# Designing a minibinder against quercetin 2,3-dioxygenase

The target is a quercetin 2,3-dioxygenase from Gammaproteobacteria, or possibly one domain of it.

Target sequence: MAIQPIIKRAQEGKWLNVLGMQLQFLCTSDDTQGRYSSMLNTVPKGCGAPPHQHPWDEAFYVLKGEVEFQVGDEVYLLKPGDYILSPADTTHAFTGLSDEEGLMIAFESPGHSHRFFKEINDTVTQLPNDLVKMPAIGQRHKVTFVSQQDKR

Starting binder, 69 residues: MDRLERLIERLRRRLEDIIEKRDLSAKEIIEELLKEFSDEDFSSEELYFIIYYLVTRYWIRNRDRFERR

Predicted complex (target, then binder):
Amino acid sequence: MAIQPIIKRAQEGKWLNVLGMQLQFLCTSDDTQGRYSSMLNTVPKGCGAPPHQHPWDEAFYVLKGEVEFQVGDEVYLLKPGDYILSPADTTHAFTGLSDEEGLMIAFESPGHSHRFFKEINDTVTQLPNDLVKMPAIGQRHKVTFVSQQDKR
Amino acid sequence: MDRLERLIERLRRRLEDIIEKRDLSAKEIIEELLKEFSDEDFSSEELYFIIYYLVTRYWIRNRDRFERR
């Protein structure tokens, strides 16, 4: 009996539009029975994820450009070849800093975020106007956004 | 222009004024705009997202026009 791999070729796959970034899932929770997912994540200058947390691990490996991360209370600049893990329930954020568009591989375990990003792609299409929808979308998908006033 | 669009336009104008006249970090600008703006139709969390987007996109992308130093 042959086990078939999952292969994503460079020109294949659908890209989701999320907050000015593009994401392409390389595998989703459907492929791994919830254990794992991974995605490509473009990070244009000034784009990124605001401070947030969720109950799964998320790690990033930078392929191009430079991306600034907050994990917990600390800030780190990541360059191509650098890796960072944000453990479950840890506040994290990132912003693209370089003129060259950032590109990262993100890894999640367990892999729960595909439907979250799909809902953003489908419903948060007019920026900045549709950003008022983001707190409710986060709540539906166990993603908590953290303002400065919410920090302890 | 509806109410949300007018709020966004006021935020843009205030952001441009702050960047032109003051030497604040992006974080400080977000905090100041959150203090200055409230709206009966939108929660502080919803306004935070709009302010965060405007500051991170406009400040980083446009600071060459507004001499940061």

The target's site combines a largely nonpolar helical patch, from P128 to P135, with strands and loops around G46, P50, P51 and F145. The binder meets it mainly through helix 3, helped by helix 1. All structures and effects described here are computed, not measured.

Each variant is made from the current lead, initially the starting binder, and compared with it. Mutations are always in the binder, and target residues are marked as such.

## The contact with target V132

What do E5D, E31D and E46Y do? E46 rests on target V132 and P135, while E5 and E31 graze target N129 and Q148, respectively.

Result: The variant is computed to be strongly unfavorable. D5 hydrogen-bonds to target N129, and Y46 trades target P135 for L131. Binder F42 and I50 both lose target V132, so the bulky ring may crowd out its neighbors.

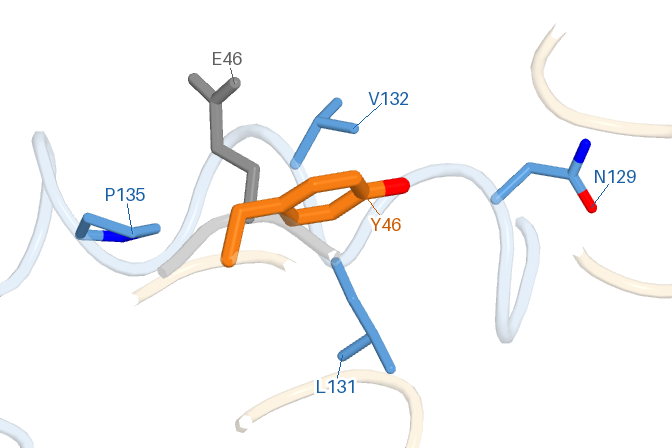
E46Y by target N129, L131, V132 and P135, with the old side chain gray, the new one orange and target residues blue. Each close-up shows one of several predicted models, with close polar atoms joined by dashes; only those that persist from model to model count as bonds in the text.

How do L4M, E5K and E46M fare? L4 lies against target N129, which E5 only brushes, and E46 covers target V132 and P135.

Result: By the model, binding is far less likely. No reliable pose emerges, so there are no contacts to show which mutation is responsible.

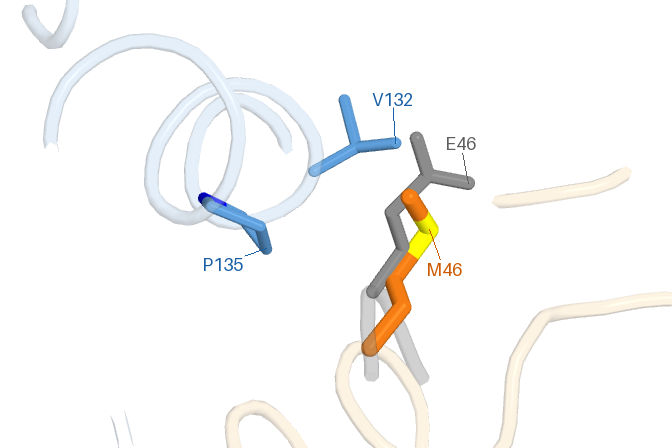
E46M beside target V132 and P135.

What about L4M, Y48M, Y52K and Y53L? L4 touches target N129, and Y48 skims target P50, P51 and V146. Y52 lies on those two prolines, and Y53 on target L127, P128 and L131.

Result: This set is also computed to be very unfavorable. The pose shifts, and K52 forms a salt bridge with target D150. L53 reaches target P50 and L131 but misses L127 and P128, and binder I50 leaves target V132. New polar contacts apparently fail to replace the lost packing.

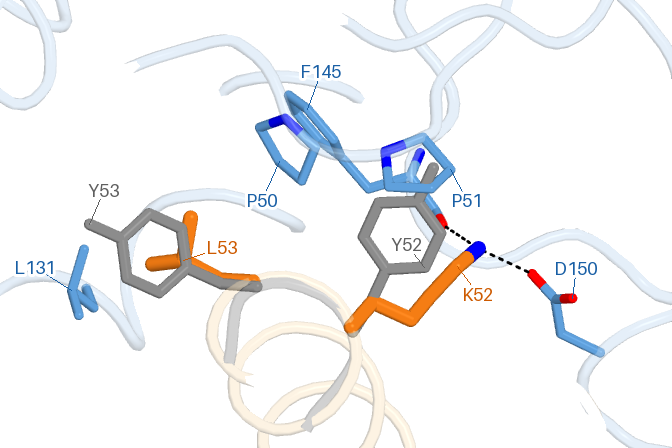
Y52K and Y53L near target P50, P51, L131, F145 and D150, with the old binder laid onto the new pose.

What does E46Q do alone, where glutamate meets target V132 and P135?

Result: The mutation is computed to be favorable, and this variant becomes the current lead. Q46 keeps both contacts and adds a hydrogen bond to the backbone of target V132. Glutamine matches glutamate in size, but its neutral amide can donate a hydrogen bond, which probably suits this uncharged patch.

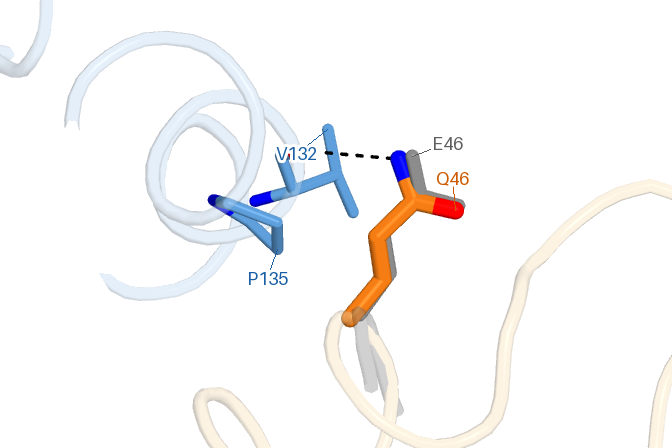
E46Q against target V132 and P135.

## The binder's tail and the edge by target P51

Does E67R matter, at a tail position with no lasting target contact?

Result: The computed effect is neutral, and the lead stands. R67 also stays clear of the target, which likely explains why reversing the charge does so little.

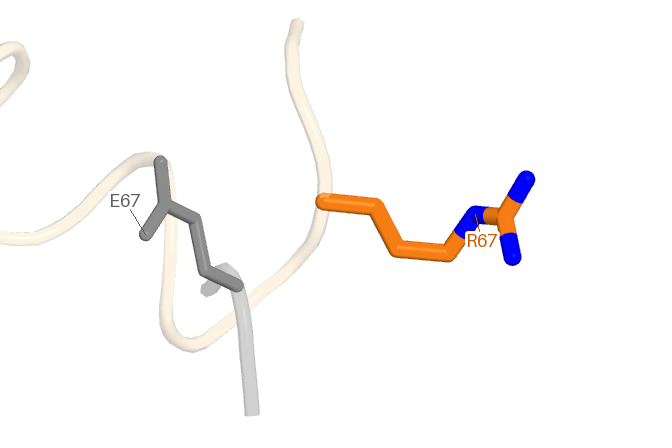
E67R, with the old binder laid onto the new pose and no target residue close enough to draw.

What happens with Y48F, whose tyrosine rests on target P51 in the current lead?

Result: The model finds binding about equally likely, so Y48 stays. F48 keeps target P51 and adds S147, suggesting that the hydroxyl is dispensable.

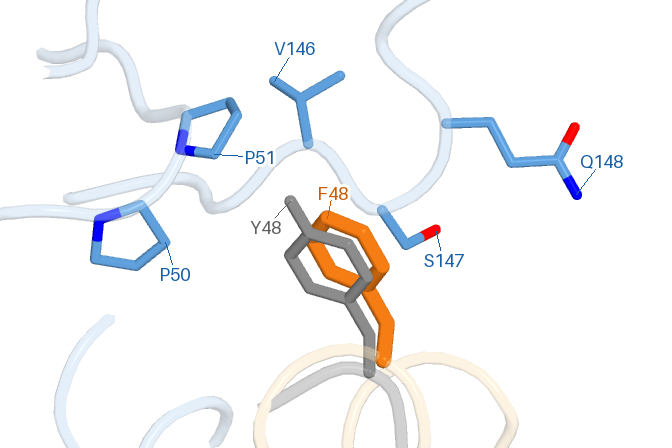
Y48F beside target P50, P51, V146 and S147.

And F66I, at another tail position without a steady partner?

Result: The prediction hardly moves, and the mutation is set aside. Isoleucine finds no partner either.

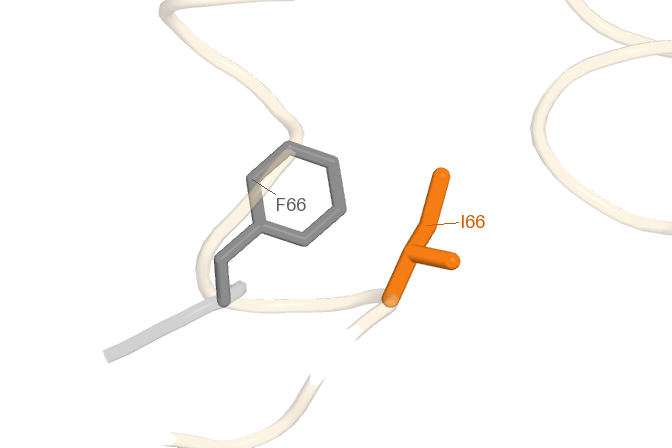
F66I, with the old binder laid onto the new pose and no target residue near enough to show.

What comes of W59A, which removes a helix 3 ring that has no consistent target contact?

Result: Predicted binding is essentially unchanged, and W59 remains. A59 makes no steady contact, so the large ring seems to contribute little in this lead.

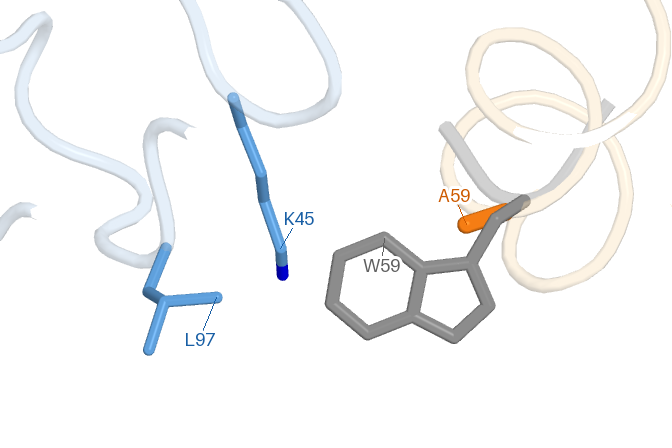
W59A near target K45 and L97.

How do S44G, Y48M and Y53F compare? S44 has no stable contact, Y48 touches target P51, and Y53 covers target L127, P128 and L131.

Result: The set is computed to be neutral and is not kept. M48 and F53 preserve the old contacts, G44 grazes target S147, and binder F49 loses target P135. At position 53, the ring probably matters more than the hydroxyl.

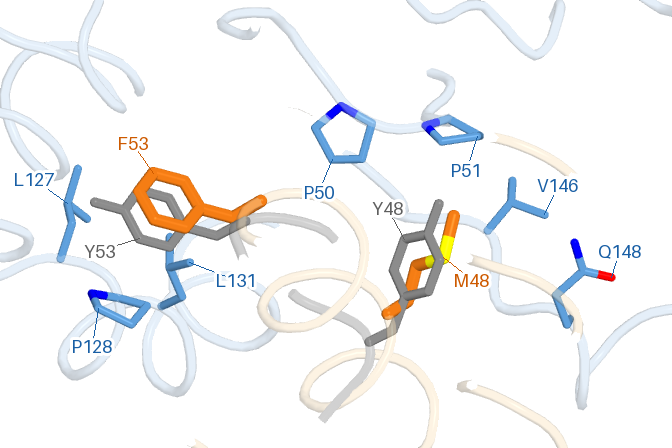
Y53F and Y48M among target P51, L127, P128 and L131.

## Helix 1 and the length of helix 3

What follows from L4R, I8Q and E45P? In the lead, L4 touches target N129 and V132, I8 target P128 and N129, and E45 target P135.

Result: The variant is much less likely to bind, by the model. R4 and Q8 hydrogen-bond to the target backbone, at N129 and P128 respectively, but neither still packs against N129. P45 keeps its contact. Lost nonpolar packing or proline's effect on helix 3 could be responsible.

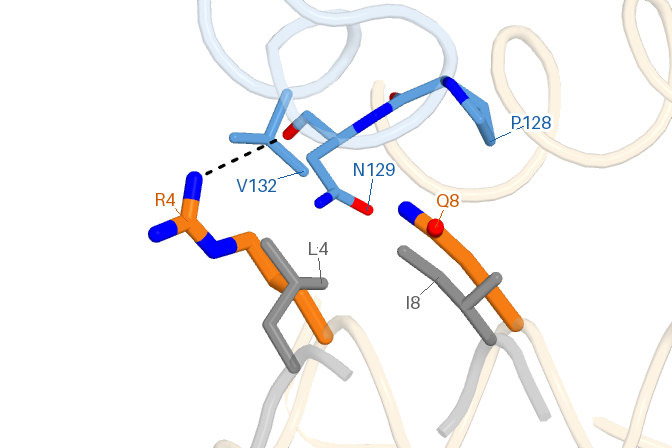
L4R and I8Q by target P128, N129 and V132.

What do L4V, Y48F, T56I and R68F do together? L4 meets target N129 and V132, Y48 meets target P51, T56 skims target G46, and R68 has no steady contact.

Result: The combination is computed to be favorable, and all four mutations enter the current lead. V4 keeps both partners, F48 spreads across target P51, V146 and S147, and I56 and F68 contribute little or no contact. Binder F49 trades target P135 for L19, W59 gains target L97, and R69 gains target V75. Broader packing may help, but Y48F alone was neutral and no single mutation can be credited.

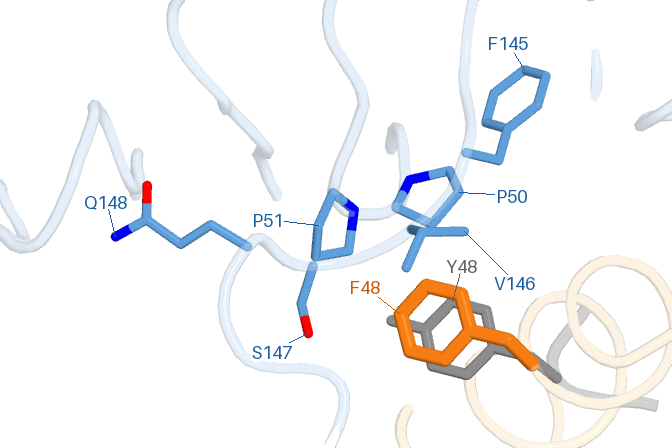
Y48F against target P51, V146 and S147.

Next, what of K27R, F48V, Y53N and R69K? K27 has no lasting contact, F48 covers target P51, V146 and S147, Y53 covers target L127, P128 and L131, and R69 touches target V75.

Result: The computed effect is sharply unfavorable. V48 loses target P51, N53 holds no steady contact, and binder I50 leaves target V132. R27 hydrogen-bonds to target Q70 and K69 pairs with target E74, but these peripheral links seem a poor exchange for two aromatic rings.

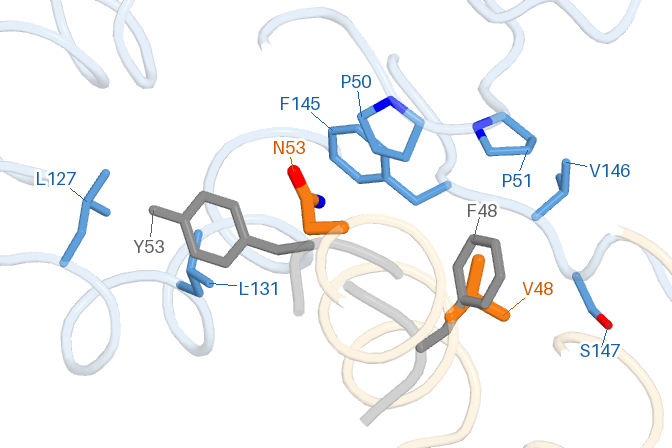
F48V and Y53N near target P51, L127, L131, V146 and S147.

How does the model treat E5V, E45R, Y52F and R69A? E5 brushes target N129, E45 touches target P135, Y52 lies on target P50 and P51, and R69 meets target V75.

Result: Binding becomes far less likely, by the model. A69 loses its partner, but the others keep theirs, and R45 adds a hydrogen bond to the backbone of target F145. The contacts do not explain so large a drop.

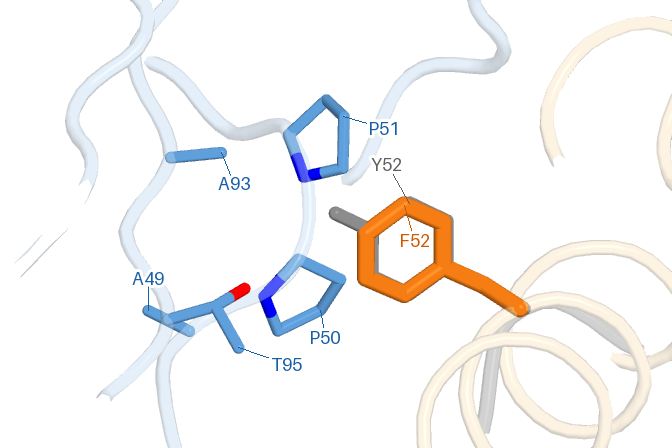
Y52F beside target P50, P51, A93 and T95.

What about I8Y, Q46H and I60L? I8 touches target P128 and N129, Q46 meets target P135 and hydrogen-bonds to V132, and I60 rests on target K45 and G46.

Result: These mutations are computed to be highly unfavorable. H46 retains glutamine's contacts, hydrogen bond included. Y8 loses target N129 and L60 target K45, while binder F49 and W59 lose target L19 and L97, respectively. Thinner packing may be the cause, despite a new hydrogen bond from binder E5 to target N129.

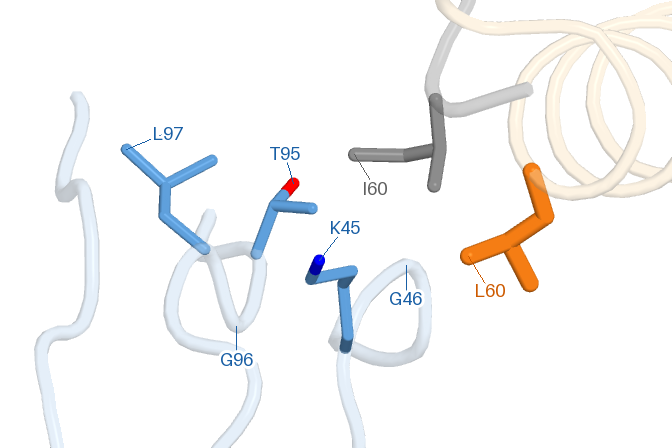
I60L near target K45, G46, T95 and L97.

## The middle of helix 3 and its flanks

What is the effect of E45D, F49G, I50K and Y53F? F49 nestles among target L19, P50, L131, M134 and F145. E45 touches target P135, I50 target V132, and Y53 target L127, P128 and L131.

Result: The model makes binding much less likely and finds no dependable pose. Y53F was tolerated earlier, so likelier causes are glycine emptying a nonpolar pocket and lysine bringing charge against target V132.

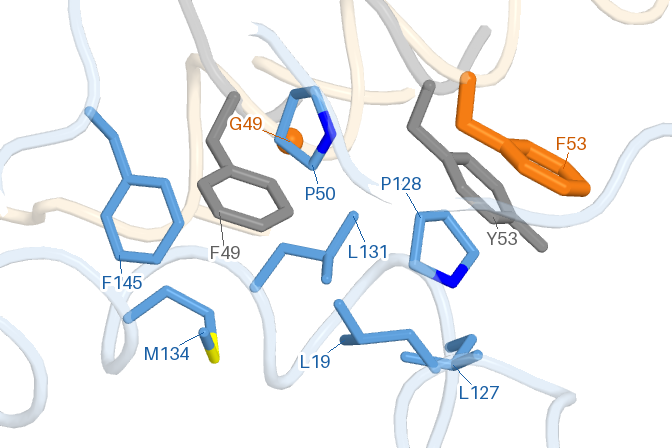
F49G and Y53F among target P50, L127, L131, M134 and F145, with the variant laid onto the earlier design's pose.

Where do S44K, Q46E, Y52R and I60V lead? S44 lacks a steady partner, Q46 hydrogen-bonds to target V132, Y52 covers target P50 and P51, and I60 meets target K45 and G46.

Result: The net computed effect is neutral, so the lead is unchanged. E46 loses the hydrogen bond, R52 loses target P51, and V60 loses target G46. However, K44 reaches target S147, R52 hydrogen-bonds to target T95, and binder R63 forms a salt bridge with target D99. Gains and losses may cancel.

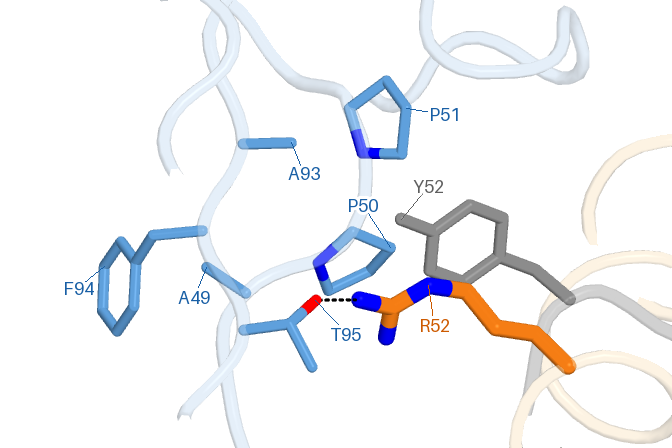
Y52R by target P50, P51 and T95.

What do F49L, I50L and F66I do? F49 sits among target L19, P50, L131, M134 and F145, I50 touches only target V132, and F66 has no regular contact.

Result: The variant is more likely to bind, by the model, and becomes the current lead. L49 gives up target L19 and L131 but gains P135, while L50 spans target P128, L131 and V132. Binder E45 now hydrogen-bonds to the backbone of target F145, and I60 reaches target T95. I66 still has no partner and was neutral alone, so the leucines probably supply the better fit.

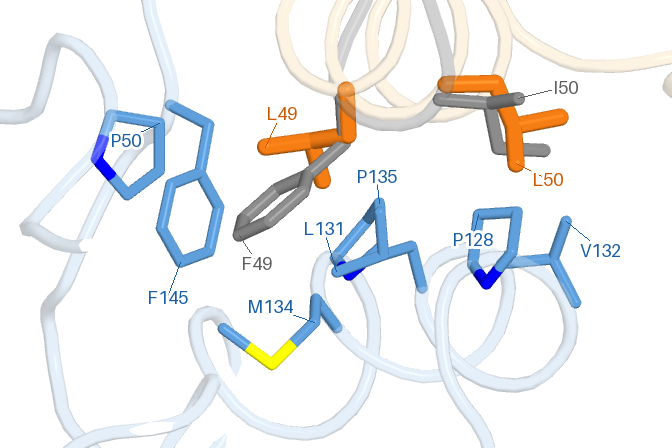
F49L and I50L against target P50, P128, L131, V132, M134, P135 and F145.

## What this target wants

The best design carries L4V, E46Q, Y48F, F49L, I50L, T56I, F66I and R68F. It is far more likely to bind than the starting binder, by the model, and its interface is predicted with confidence.

Final sequence: MDRVERLIERLRRRLEDIIEKRDLSAKEIIEELLKEFSDEDFSSEQLFLLIYYLVIRYWIRNRDRIEFR

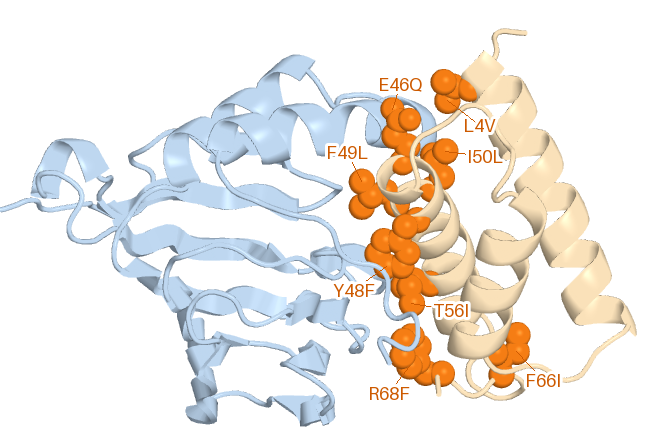
The final complex, with the target pale blue, the binder pale orange and side chains that differ from the start as orange spheres.

The predictions favor a nonpolar core on helix 3: leucines at binder positions 49 and 50 against target P50 and the helical patch, and an aromatic ring at 53 over target L127, P128 and L131. At 46 they favor glutamine, which hydrogen-bonds to the backbone of target V132 and is the only gain isolated by a single mutation.

Around this core, the favored design has aliphatic V4 and I8 by target N129, F48 and Y52 on target P51, E45 by target P135 and F145, and I60 by target K45 and G46. Binder positions 66 and 67 appear tolerant.

The predictions disfavor variants with tyrosine, methionine or histidine at 46, a nonaromatic residue at 53, glycine at 49 with lysine at 50, or replacements for E5, I8 or E45. These all came with other mutations, so individual blame is uncertain. Added hydrogen bonds and salt bridges generally do not rescue predicted binding when central packing is lost.